Engineer: The target is the transcription regulator AsnC/Lrp ligand binding domain-containing protein from the TACK group: MISVYILGKVGTGDELEVLDTFRDTAQVRKASLTYGTYDLCLETLFETMEELDDFLFNVVRKTPGITDTVTLVAAKTISKDS

The starting antibody Fv, numbered sequentially along each chain, is: VH: QVQLQESGPGLVKPSETLSLTCTVSGFSVKYFASHWVRQAPGKGLEWLGVIYTPENPYYNTPFTSRLTISVDTSKNQFSLKLSSVTAADTAVYYCARPDPGGAVHWGQGTLVTVSS VL: EIVLTQSPDFQSVTPKEKVTITCRASQSVDYDLHWYQQKPDQSPKLLIKHVSKLESGIPSRFSGSGSGTDFTLTINSLEAEDAATYYCQQRDDNSWTFGQGTKLEIK

Computed backbone of the complex, before any changes:
């Protein structure tokens, strides 16, 4: 599994509808509206890089109100709670 | 363009299992949540559950012991099984799915009658 | 565990009147409150998202308002085609909850 964080900017007034889209999306494990430089943070999981590309083109780019995204592919993760 | 259609037996005997399939066209079941909702005659809408992936269903609390929701991505279908049915399970059963534009697509509904 | 209670359960209405339907949540739902219309023998139809945003193709005579636990659907000049049952809906992380419904009939 490939763990990916996607940061995005969201247009004014689109925040709730954007969040709701990712509530319904199968690959998204957690979606947050955030303060700071970015307005949205998605925690996602994929089996392959090709699946990630498909998600970016067919889900993220097609979600009204999302602009400017940064994709962060996790290299190594430390978790204290498992 | 997105279409949902429920199918399955319209009559089920008490104590048996109700089994329905929702066939989806125009959009993949792989991307978005797939819901089941029912409506007893003359009554309100009752949410039954949702499935995101084959391993990730969520059920409304009263149904957790009797309800199974599954998805078949190769056929672009998702399904419902409700075990140990009684007359109280007589209802119109709907499948429903959101899309990225924020719309929600509903099937036509199929009446299932539980009767001897 | 959110319960949505609608009022009234039933209302007999005259065309061109203003109609108000309320939905009360048992706890705060932020903006995760939506409205559906269901005509006899038809599937539910989404009218309003996130309290007040009209779904595409819905006439402007429909509006929604409210916050916290108290929400209102308003039809500003009722038309005969608006005779239907109306449901509020709350969406949690995974689940949907519906109110019990409000039936509008034309006099």
């Amino acid at each position: 599994m490939i763990s990916v964080y996607i940061l995005g900017k969201v247009g004014t007034g689109d925040e709730l509808e954007v969040l709701d889209t990712f509530r319904d999306t199968a690959q998204v494990r957690k979606a947050s509206l955030t303060y700071g430089t970015y307005d949205l943070c998605l925690e996602t999981l994929f089996e392959t890089m090709e699946e990630l590309d498909d998600f970016l083109f067919n889900v993220v780019r097609k979600t009204p109100g999302i602009t400017d995204t940064v994709t962060l592919v996790a290299a190594k993760t430390i978790s204290k709670d498992s | 363009q997105v279409q949902l259609q429920e199918s399955g037996p319209g009559l089920v005997k008490p104590s048996e299992t109700l089994s329905l399939t929702c066939t989806v066209s125009g959009f993949s079941v792989k991307y978005f949540a797939s819901h089941w909702v029912r409506q007893a005659p003359g009554k309100g809408l009752e949410w039954l559950g949702v499935i995101y992936t084959p391993e990730n269903p969520y059920y409304n609390t009263p149904f957790t012991s009797r309800l199974t929701i599954s998805v078949d991505t190769s056929k672009n279908q998702f399904s419902l099984k409700l075990s140990s049915v009684t007359a109280a399970d007589t209802a119109v059963y709907y499948c429903a799915r959101p899309d990225p534009g924020g719309a929600v697509h509903w099937g036509q509904g199929t009446l299932v009658t539980v009767s001897s | 565990e959110i319960v949505l209670t609608q009022s009234p359960d039933f209302q007999s209405v005259t065309p061109k009147e203003k109609v108000t339907i309320t939905c009360r949540a048992s706890q705060s739902v932020d903006y995760d409150l939506h409205w559906y219309q269901q005509k006899p023998d038809q599937s539910p139809k989404l009218l309003i998202k996130h309290v007040s945003k009209l779904e595409s193709g819905i006439p402007s005579r429909f509006s929604g308002s409210g916050s916290g636990t108290d929400f209102t659907l308003t039809i500003n000049s009722l038309e005969a085609e608006d005779a239907a049952t109306y449901y509020c809906q709350q969406r949690d992380d995974n689940s949907w909850t519906f109110g019990q419904g409000t039936k509008l009939e034309i006099k």

Analyst: All structures and binding effects here are computed and would need experimental confirmation.

Engineer: VH Phe32, in CDR-H1, rests against target Asp24 and Thr25. What does p.Phe32Arg do to affinity?

Analyst: Predicted affinity holds steady, so phenylalanine stays. Arginine only grazes those residues and forms no salt bridge, so its charge apparently adds little.

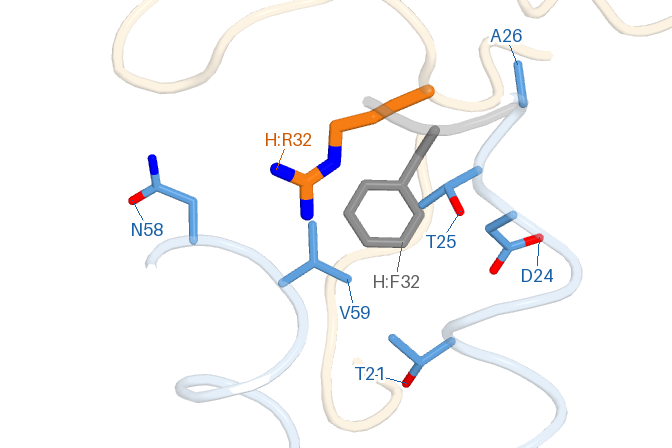
VH p.Phe32Arg near target Asp24 and Thr25, with the old side chain gray, the new orange and target residues blue. Only one of the repeated predictions is pictured each time, with dashes for its possible hydrogen bonds; the discussion ignores those that don't recur across predictions.

Engineer: VL Tyr31, in CDR-L1, contacts target Leu16. Is p.Tyr31Ser a gain, a loss or neutral?

Analyst: Neutral in the predictions, and not kept. Serine hardly reaches Leu16, but new VH packing elsewhere may compensate.

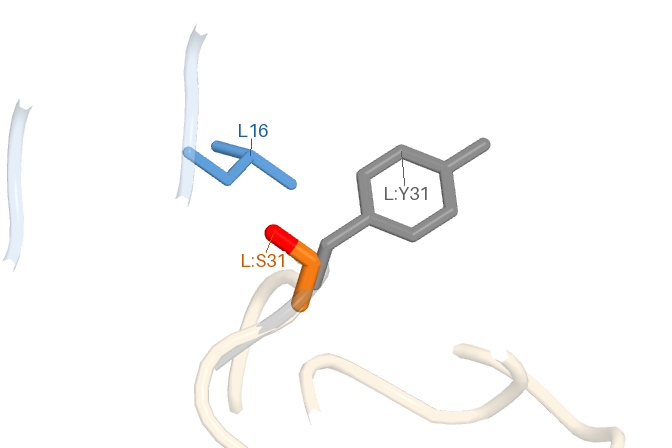
VL p.Tyr31Ser beside target Leu16.

Engineer: Another candidate combines VL p.Tyr31Phe with VL p.Asp93Leu, where the CDR-L3 aspartate brushes target Arg23. Does it bind better or worse?

Analyst: Worse; predicted binding drops. Phenylalanine keeps the target Leu16 contact and leucine still brushes Arg23, so the contacts don't explain the loss.

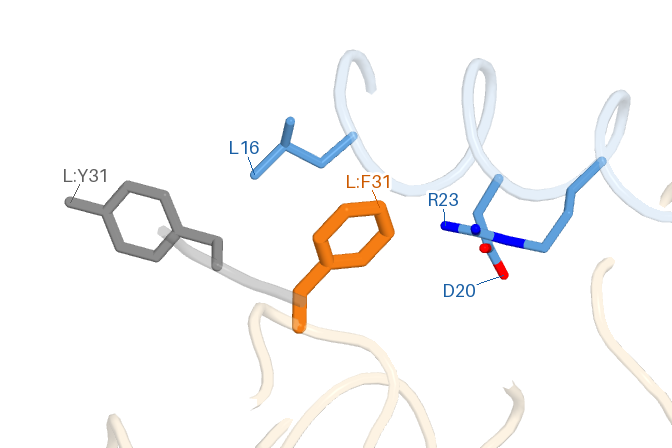
VL p.Tyr31Phe with target Leu16, Asp20 and Arg23.

Engineer: VL Arg91, in CDR-L3, forms a salt bridge with target Asp20. Evaluate p.Arg91Gln: better, worse or equivalent?

Analyst: A worse binder, as modelled. Glutamine contacts target Arg23 and hydrogen-bonds to Asp24, but that probably cannot replace a positive charge facing this acidic helix.

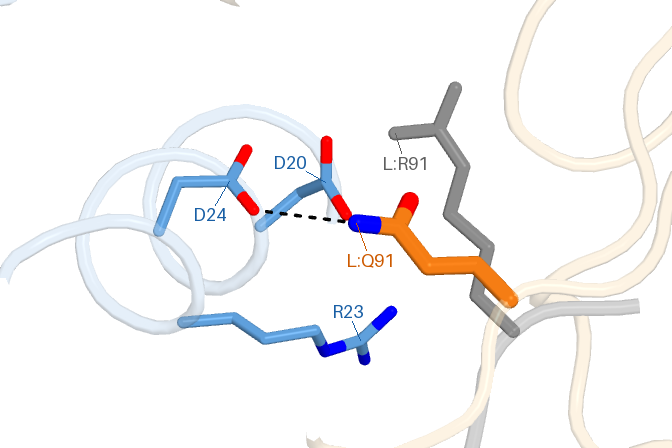
VL p.Arg91Gln with target Asp20, Arg23 and Asp24.

Engineer: Take VL p.Arg91Lys instead, plus VH p.Phe27Tyr at a CDR-H1 position without steady target contact. Is that preferred over the start?

Analyst: Yes, it is predicted to bind better and becomes the best design so far. Lysine keeps the bridge to target Asp20 and adds packing against Arg23, while tyrosine makes no steady contact. Lysine may fit better, but neither substitution is tested alone.

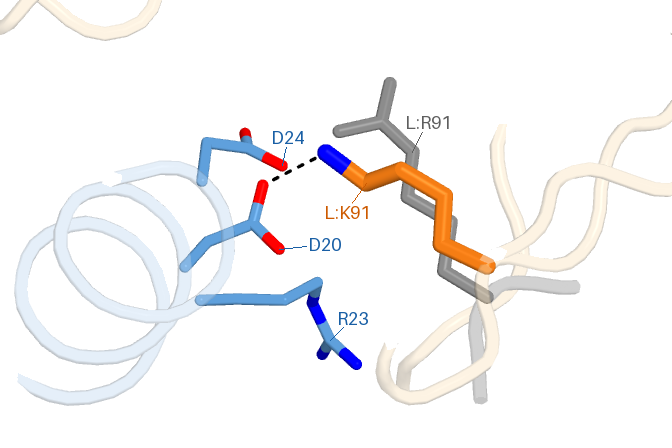
VL p.Arg91Lys with target Asp20, Arg23 and Asp24.

Engineer: VH Phe32 now touches target Thr21, Asp24, Thr25 and Val59, while VL Asp93 grazes target Arg23. True or false: VH p.Phe32Tyr with VL p.Asp93Tyr strengthens binding.

Analyst: False; computed binding weakens. VH Tyr32 retains only target Thr25 and Val59, and VL Tyr93 makes glancing contacts. The added hydroxyl at VH 32 may fit poorly, though either substitution could be responsible.

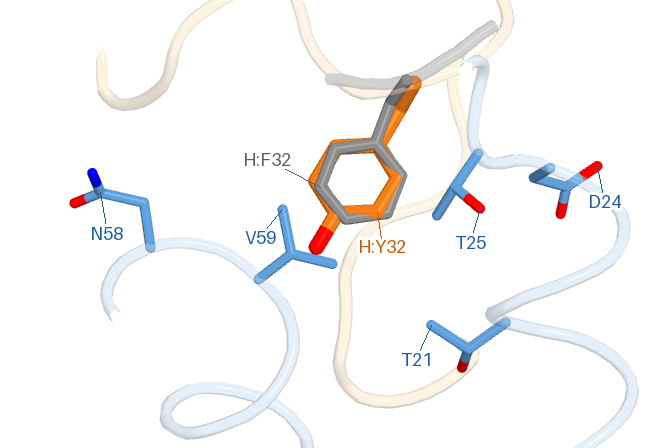
VH p.Phe32Tyr among target Thr21, Asp24, Thr25 and Val59.

Engineer: VH Pro100, in CDR-H3, touches target Lys62 and bonds through its backbone to Thr21. VL Lys91 pairs with target Asp20. What do VH p.Pro100Glu and VL p.Lys91Arg together do to affinity?

Analyst: They lower predicted affinity. Glutamate keeps proline's contacts and adds target Thr63; arginine keeps the bridge but loses target Arg23. That lost packing or a floppier loop could be the cost.

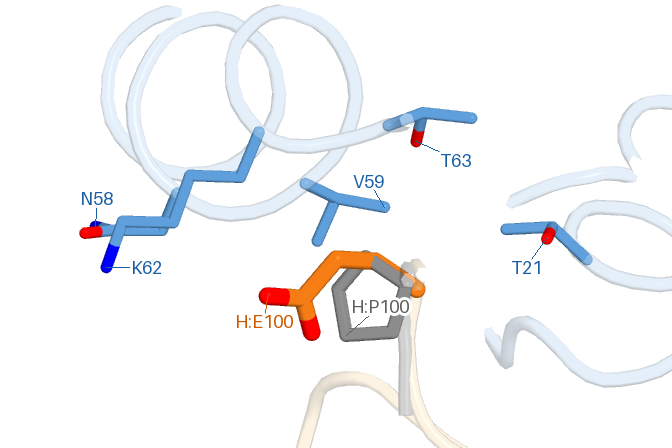
VH p.Pro100Glu with target Thr21, Lys62 and Thr63.

Engineer: In CDR-H1, VH Lys30 skims target Ala26 and Gln27, and VH Ala33 holds target Asp24 through packing and a backbone hydrogen bond. Label p.Lys30Asn plus p.Ala33Gly: gain, loss or neutral?

Analyst: A large predicted loss. Asparagine's backbone bonds to Gln27, while glycine keeps the Asp24 bond but loses the packing. Removing alanine's methyl may leave a gap and loosen the loop, though its effect isn't isolated.

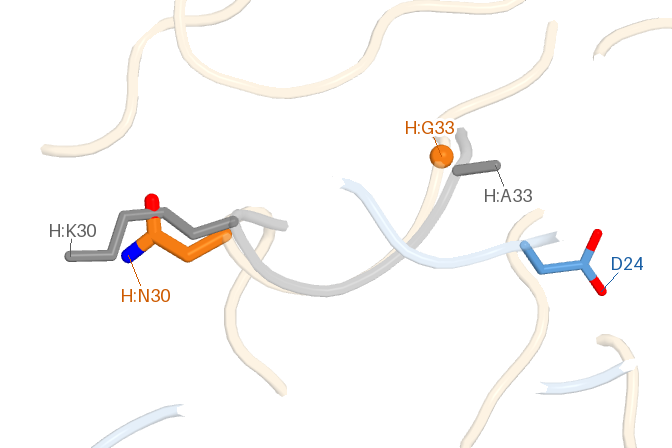
VH p.Lys30Asn and p.Ala33Gly with target Asp24.

Engineer: VH Tyr52, in CDR-H2, lies against target Asp24 and Ala26. Should I order p.Tyr52Leu with VL p.Lys91Arg over the best design so far?

Analyst: No; expected binding drops. Leucine reaches only Ala26, and arginine again gives up lysine's packing against target Arg23. Both losses plausibly contribute.

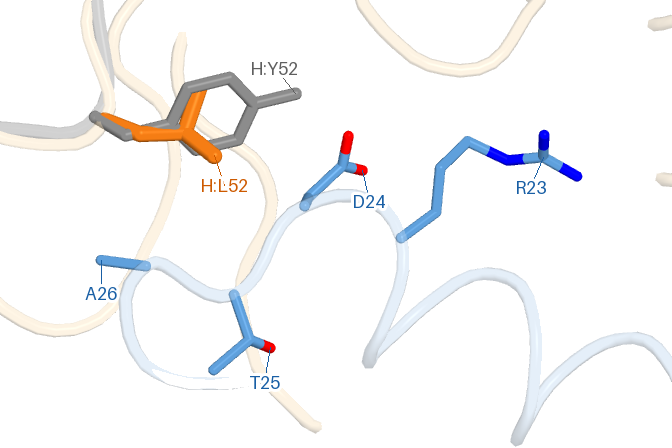
VH p.Tyr52Leu beside target Arg23 through Ala26.

Engineer: Evaluate VH p.Phe32Tyr with VH p.Pro100Asp, replacing two residues that touch target Thr21.

Analyst: A far worse binder, by prediction. Tyrosine keeps only target Thr25, and aspartate trades target Thr21 and Lys62 for Pro64. Phenylalanine and proline seem to match this surface better, but their shares can't be separated.

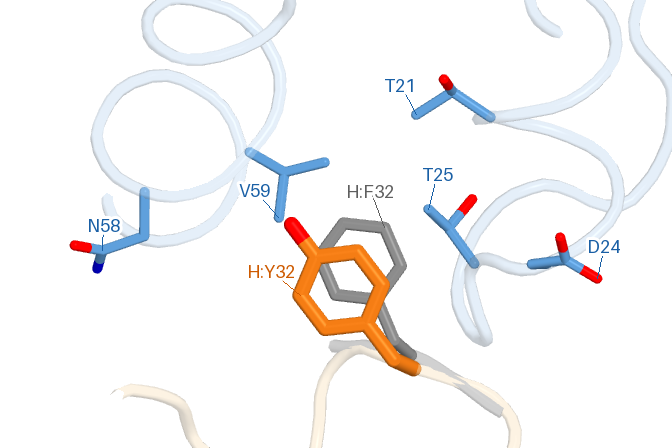
VH p.Phe32Tyr with target Thr21, Thr25 and Val59.

Engineer: VH Pro54, in CDR-H2, has no lasting target contact. Would p.Pro54Asp be preferred?

Analyst: Yes, modelled binding improves, and it carries forward. Aspartate settles against target Ala26. Elsewhere, hydrogen bonds appear to target Gly13, Thr21 and Arg23 while one to Ala26 disappears, suggesting the benefit comes from a shifted fit.

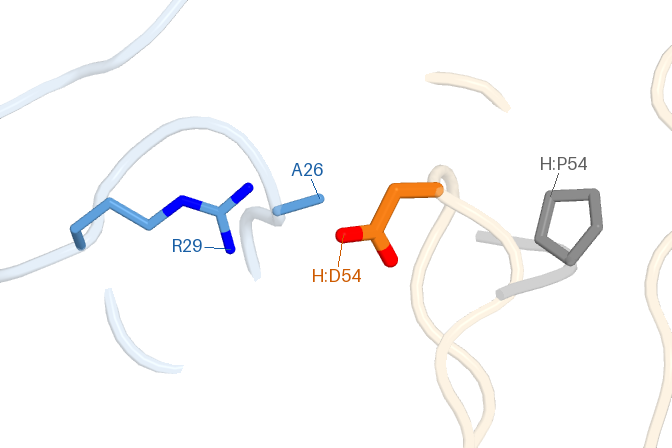
VH p.Pro54Asp near target Ala26 and Arg29, with the old binder laid onto the new pose.

Engineer: VL Asp32, in CDR-L1, bridges to target Arg23 but sits near the like-charged target Asp20. True or false: p.Asp32Tyr strengthens binding.

Analyst: False; predicted binding is much weaker. Tyrosine lies against both residues but has no charge. The salt bridge probably outweighs any repulsion.

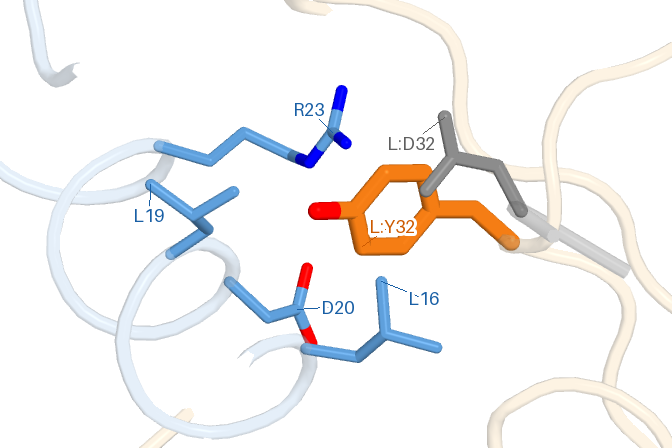
VL p.Asp32Tyr with target Asp20 and Arg23.

Engineer: VL His50, in CDR-L2, nestles against target Leu16, Glu17 and Asp20. What does p.His50Ala do to affinity?

Analyst: It sharply lowers computed affinity. No reliable binding pose emerges, so the new contacts are unknown. Alanine is presumably too small to replace the ring against this helix.

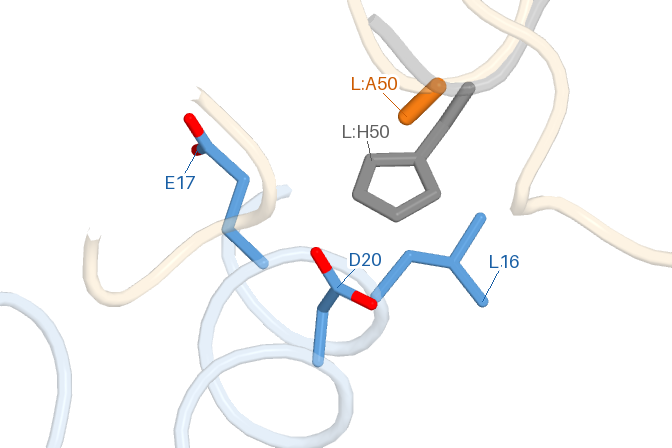
VL p.His50Ala laid onto the earlier design's pose, with target Leu16, Glu17 and Asp20.

Engineer: VH Thr53, in CDR-H2, scarcely reaches target Ala26, and VL Asn94, in CDR-L3, has no steady contact. Is VH p.Thr53Asn with VL p.Asn94Tyr a gain, a loss or neutral?

Analyst: A predicted gain, and both are kept. Asparagine hydrogen-bonds to target Gln27 and the Ala26 backbone, while VL Tyr94 finds no steady partner. The amide's longer reach is a plausible reason, although an indirect effect of the tyrosine remains possible.

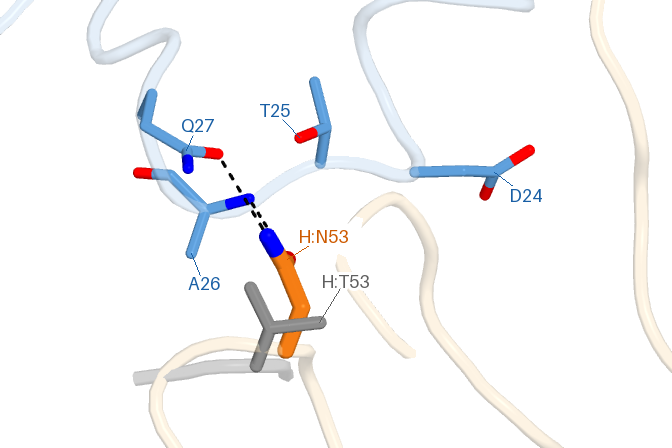
VH p.Thr53Asn with target Ala26 and Gln27.

Engineer: In CDR-H1, VH Tyr27 now bonds to the backbone of target Asn58. VH Tyr31 bonds to target Thr25, Asp54 and Asn58 and leans on Val59. Does p.Tyr27Phe with p.Tyr31Gly bind better or worse?

Analyst: Far worse in the predictions. Phenylalanine touches Asn58 without bonding, and glycine offers only a backbone bond to target Ala26. Losing the hydrogen-bond network and a ring likely explains it.

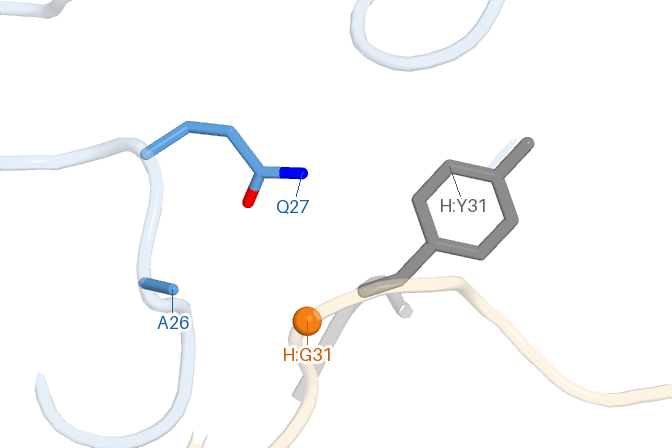
VH p.Tyr31Gly near target Ala26 and Gln27, with the old binder laid onto the new pose.

Engineer: Evaluate VH p.Tyr31Val, at that same tyrosine, with VL p.Asp32Thr, at the salt-bridge partner of target Arg23.

Analyst: A much worse binder, as computed. Valine retains only target Val59, and threonine just brushes target Asp20 and Arg23. Both chains lose polar contacts, and either loss could matter.

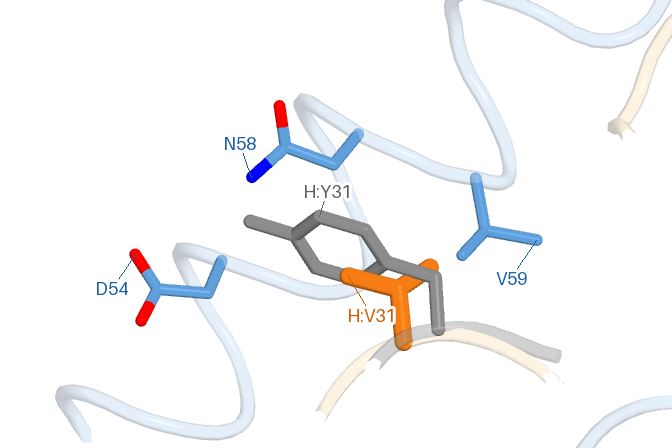
VH p.Tyr31Val with target Asp54, Asn58 and Val59.

Engineer: VH Gly102, in CDR-H3, lightly touches target Thr21. Would p.Gly102Ala be preferred over the best design so far?

Analyst: No; neither is predicted to bind better, so glycine stays. Alanine meets target Glu17 and Asp20, and its backbone bonds to Thr21. The contacts don't explain why this brings no gain.

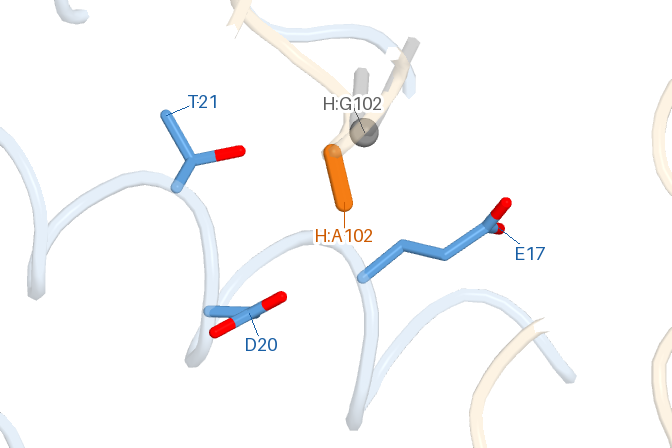
VH p.Gly102Ala with target Glu17, Asp20 and Thr21.

Engineer: Which design is best overall?

Analyst: The one carrying VH p.Phe27Tyr, p.Thr53Asn and p.Pro54Asp with VL p.Arg91Lys and p.Asn94Tyr, predicted to bind far better than the start: VH: QVQLQESGPGLVKPSETLSLTCTVSGYSVKYFASHWVRQAPGKGLEWLGVIYNDENPYYNTPFTSRLTISVDTSKNQFSLKLSSVTAADTAVYYCARPDPGGAVHWGQGTLVTVSS VL: EIVLTQSPDFQSVTPKEKVTITCRASQSVDYDLHWYQQKPDQSPKLLIKHVSKLESGIPSRFSGSGSGTDFTLTINSLEAEDAATYYCQQKDDYSWTFGQGTKLEIK

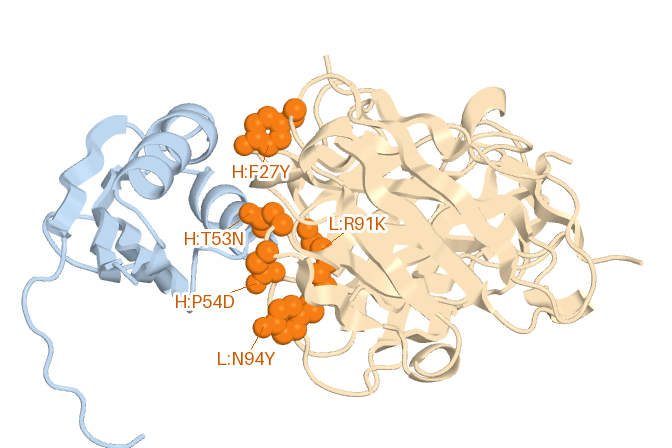
The final complex, with the target pale blue, the binder pale orange and side chains that differ from the start as orange spheres.

Engineer: What does this target want from a binder?

Analyst: Along the target helix from Asp14 to Asp24, the predictions favor complementary charges and close packing: VL Lys91 facing target Asp20, VL Asp32 facing target Arg23, and the VL His50 ring against target Leu16 and Glu17.

Around the target's Thr25 to Gln27 loop and Asp54 to Val59 helix, they favor hydrogen-bonding tyrosines at VH 27, 31 and 52, with asparagine at VH 53 and aspartate at VH 54. VH Phe32, Ala33 and Pro100 are best retained, though much of the VH evidence comes from paired substitutions.

The predictions argue against neutralizing those salt bridges or shrinking VL His50 or VH Tyr31, and extra contacts alone are no promise of improvement.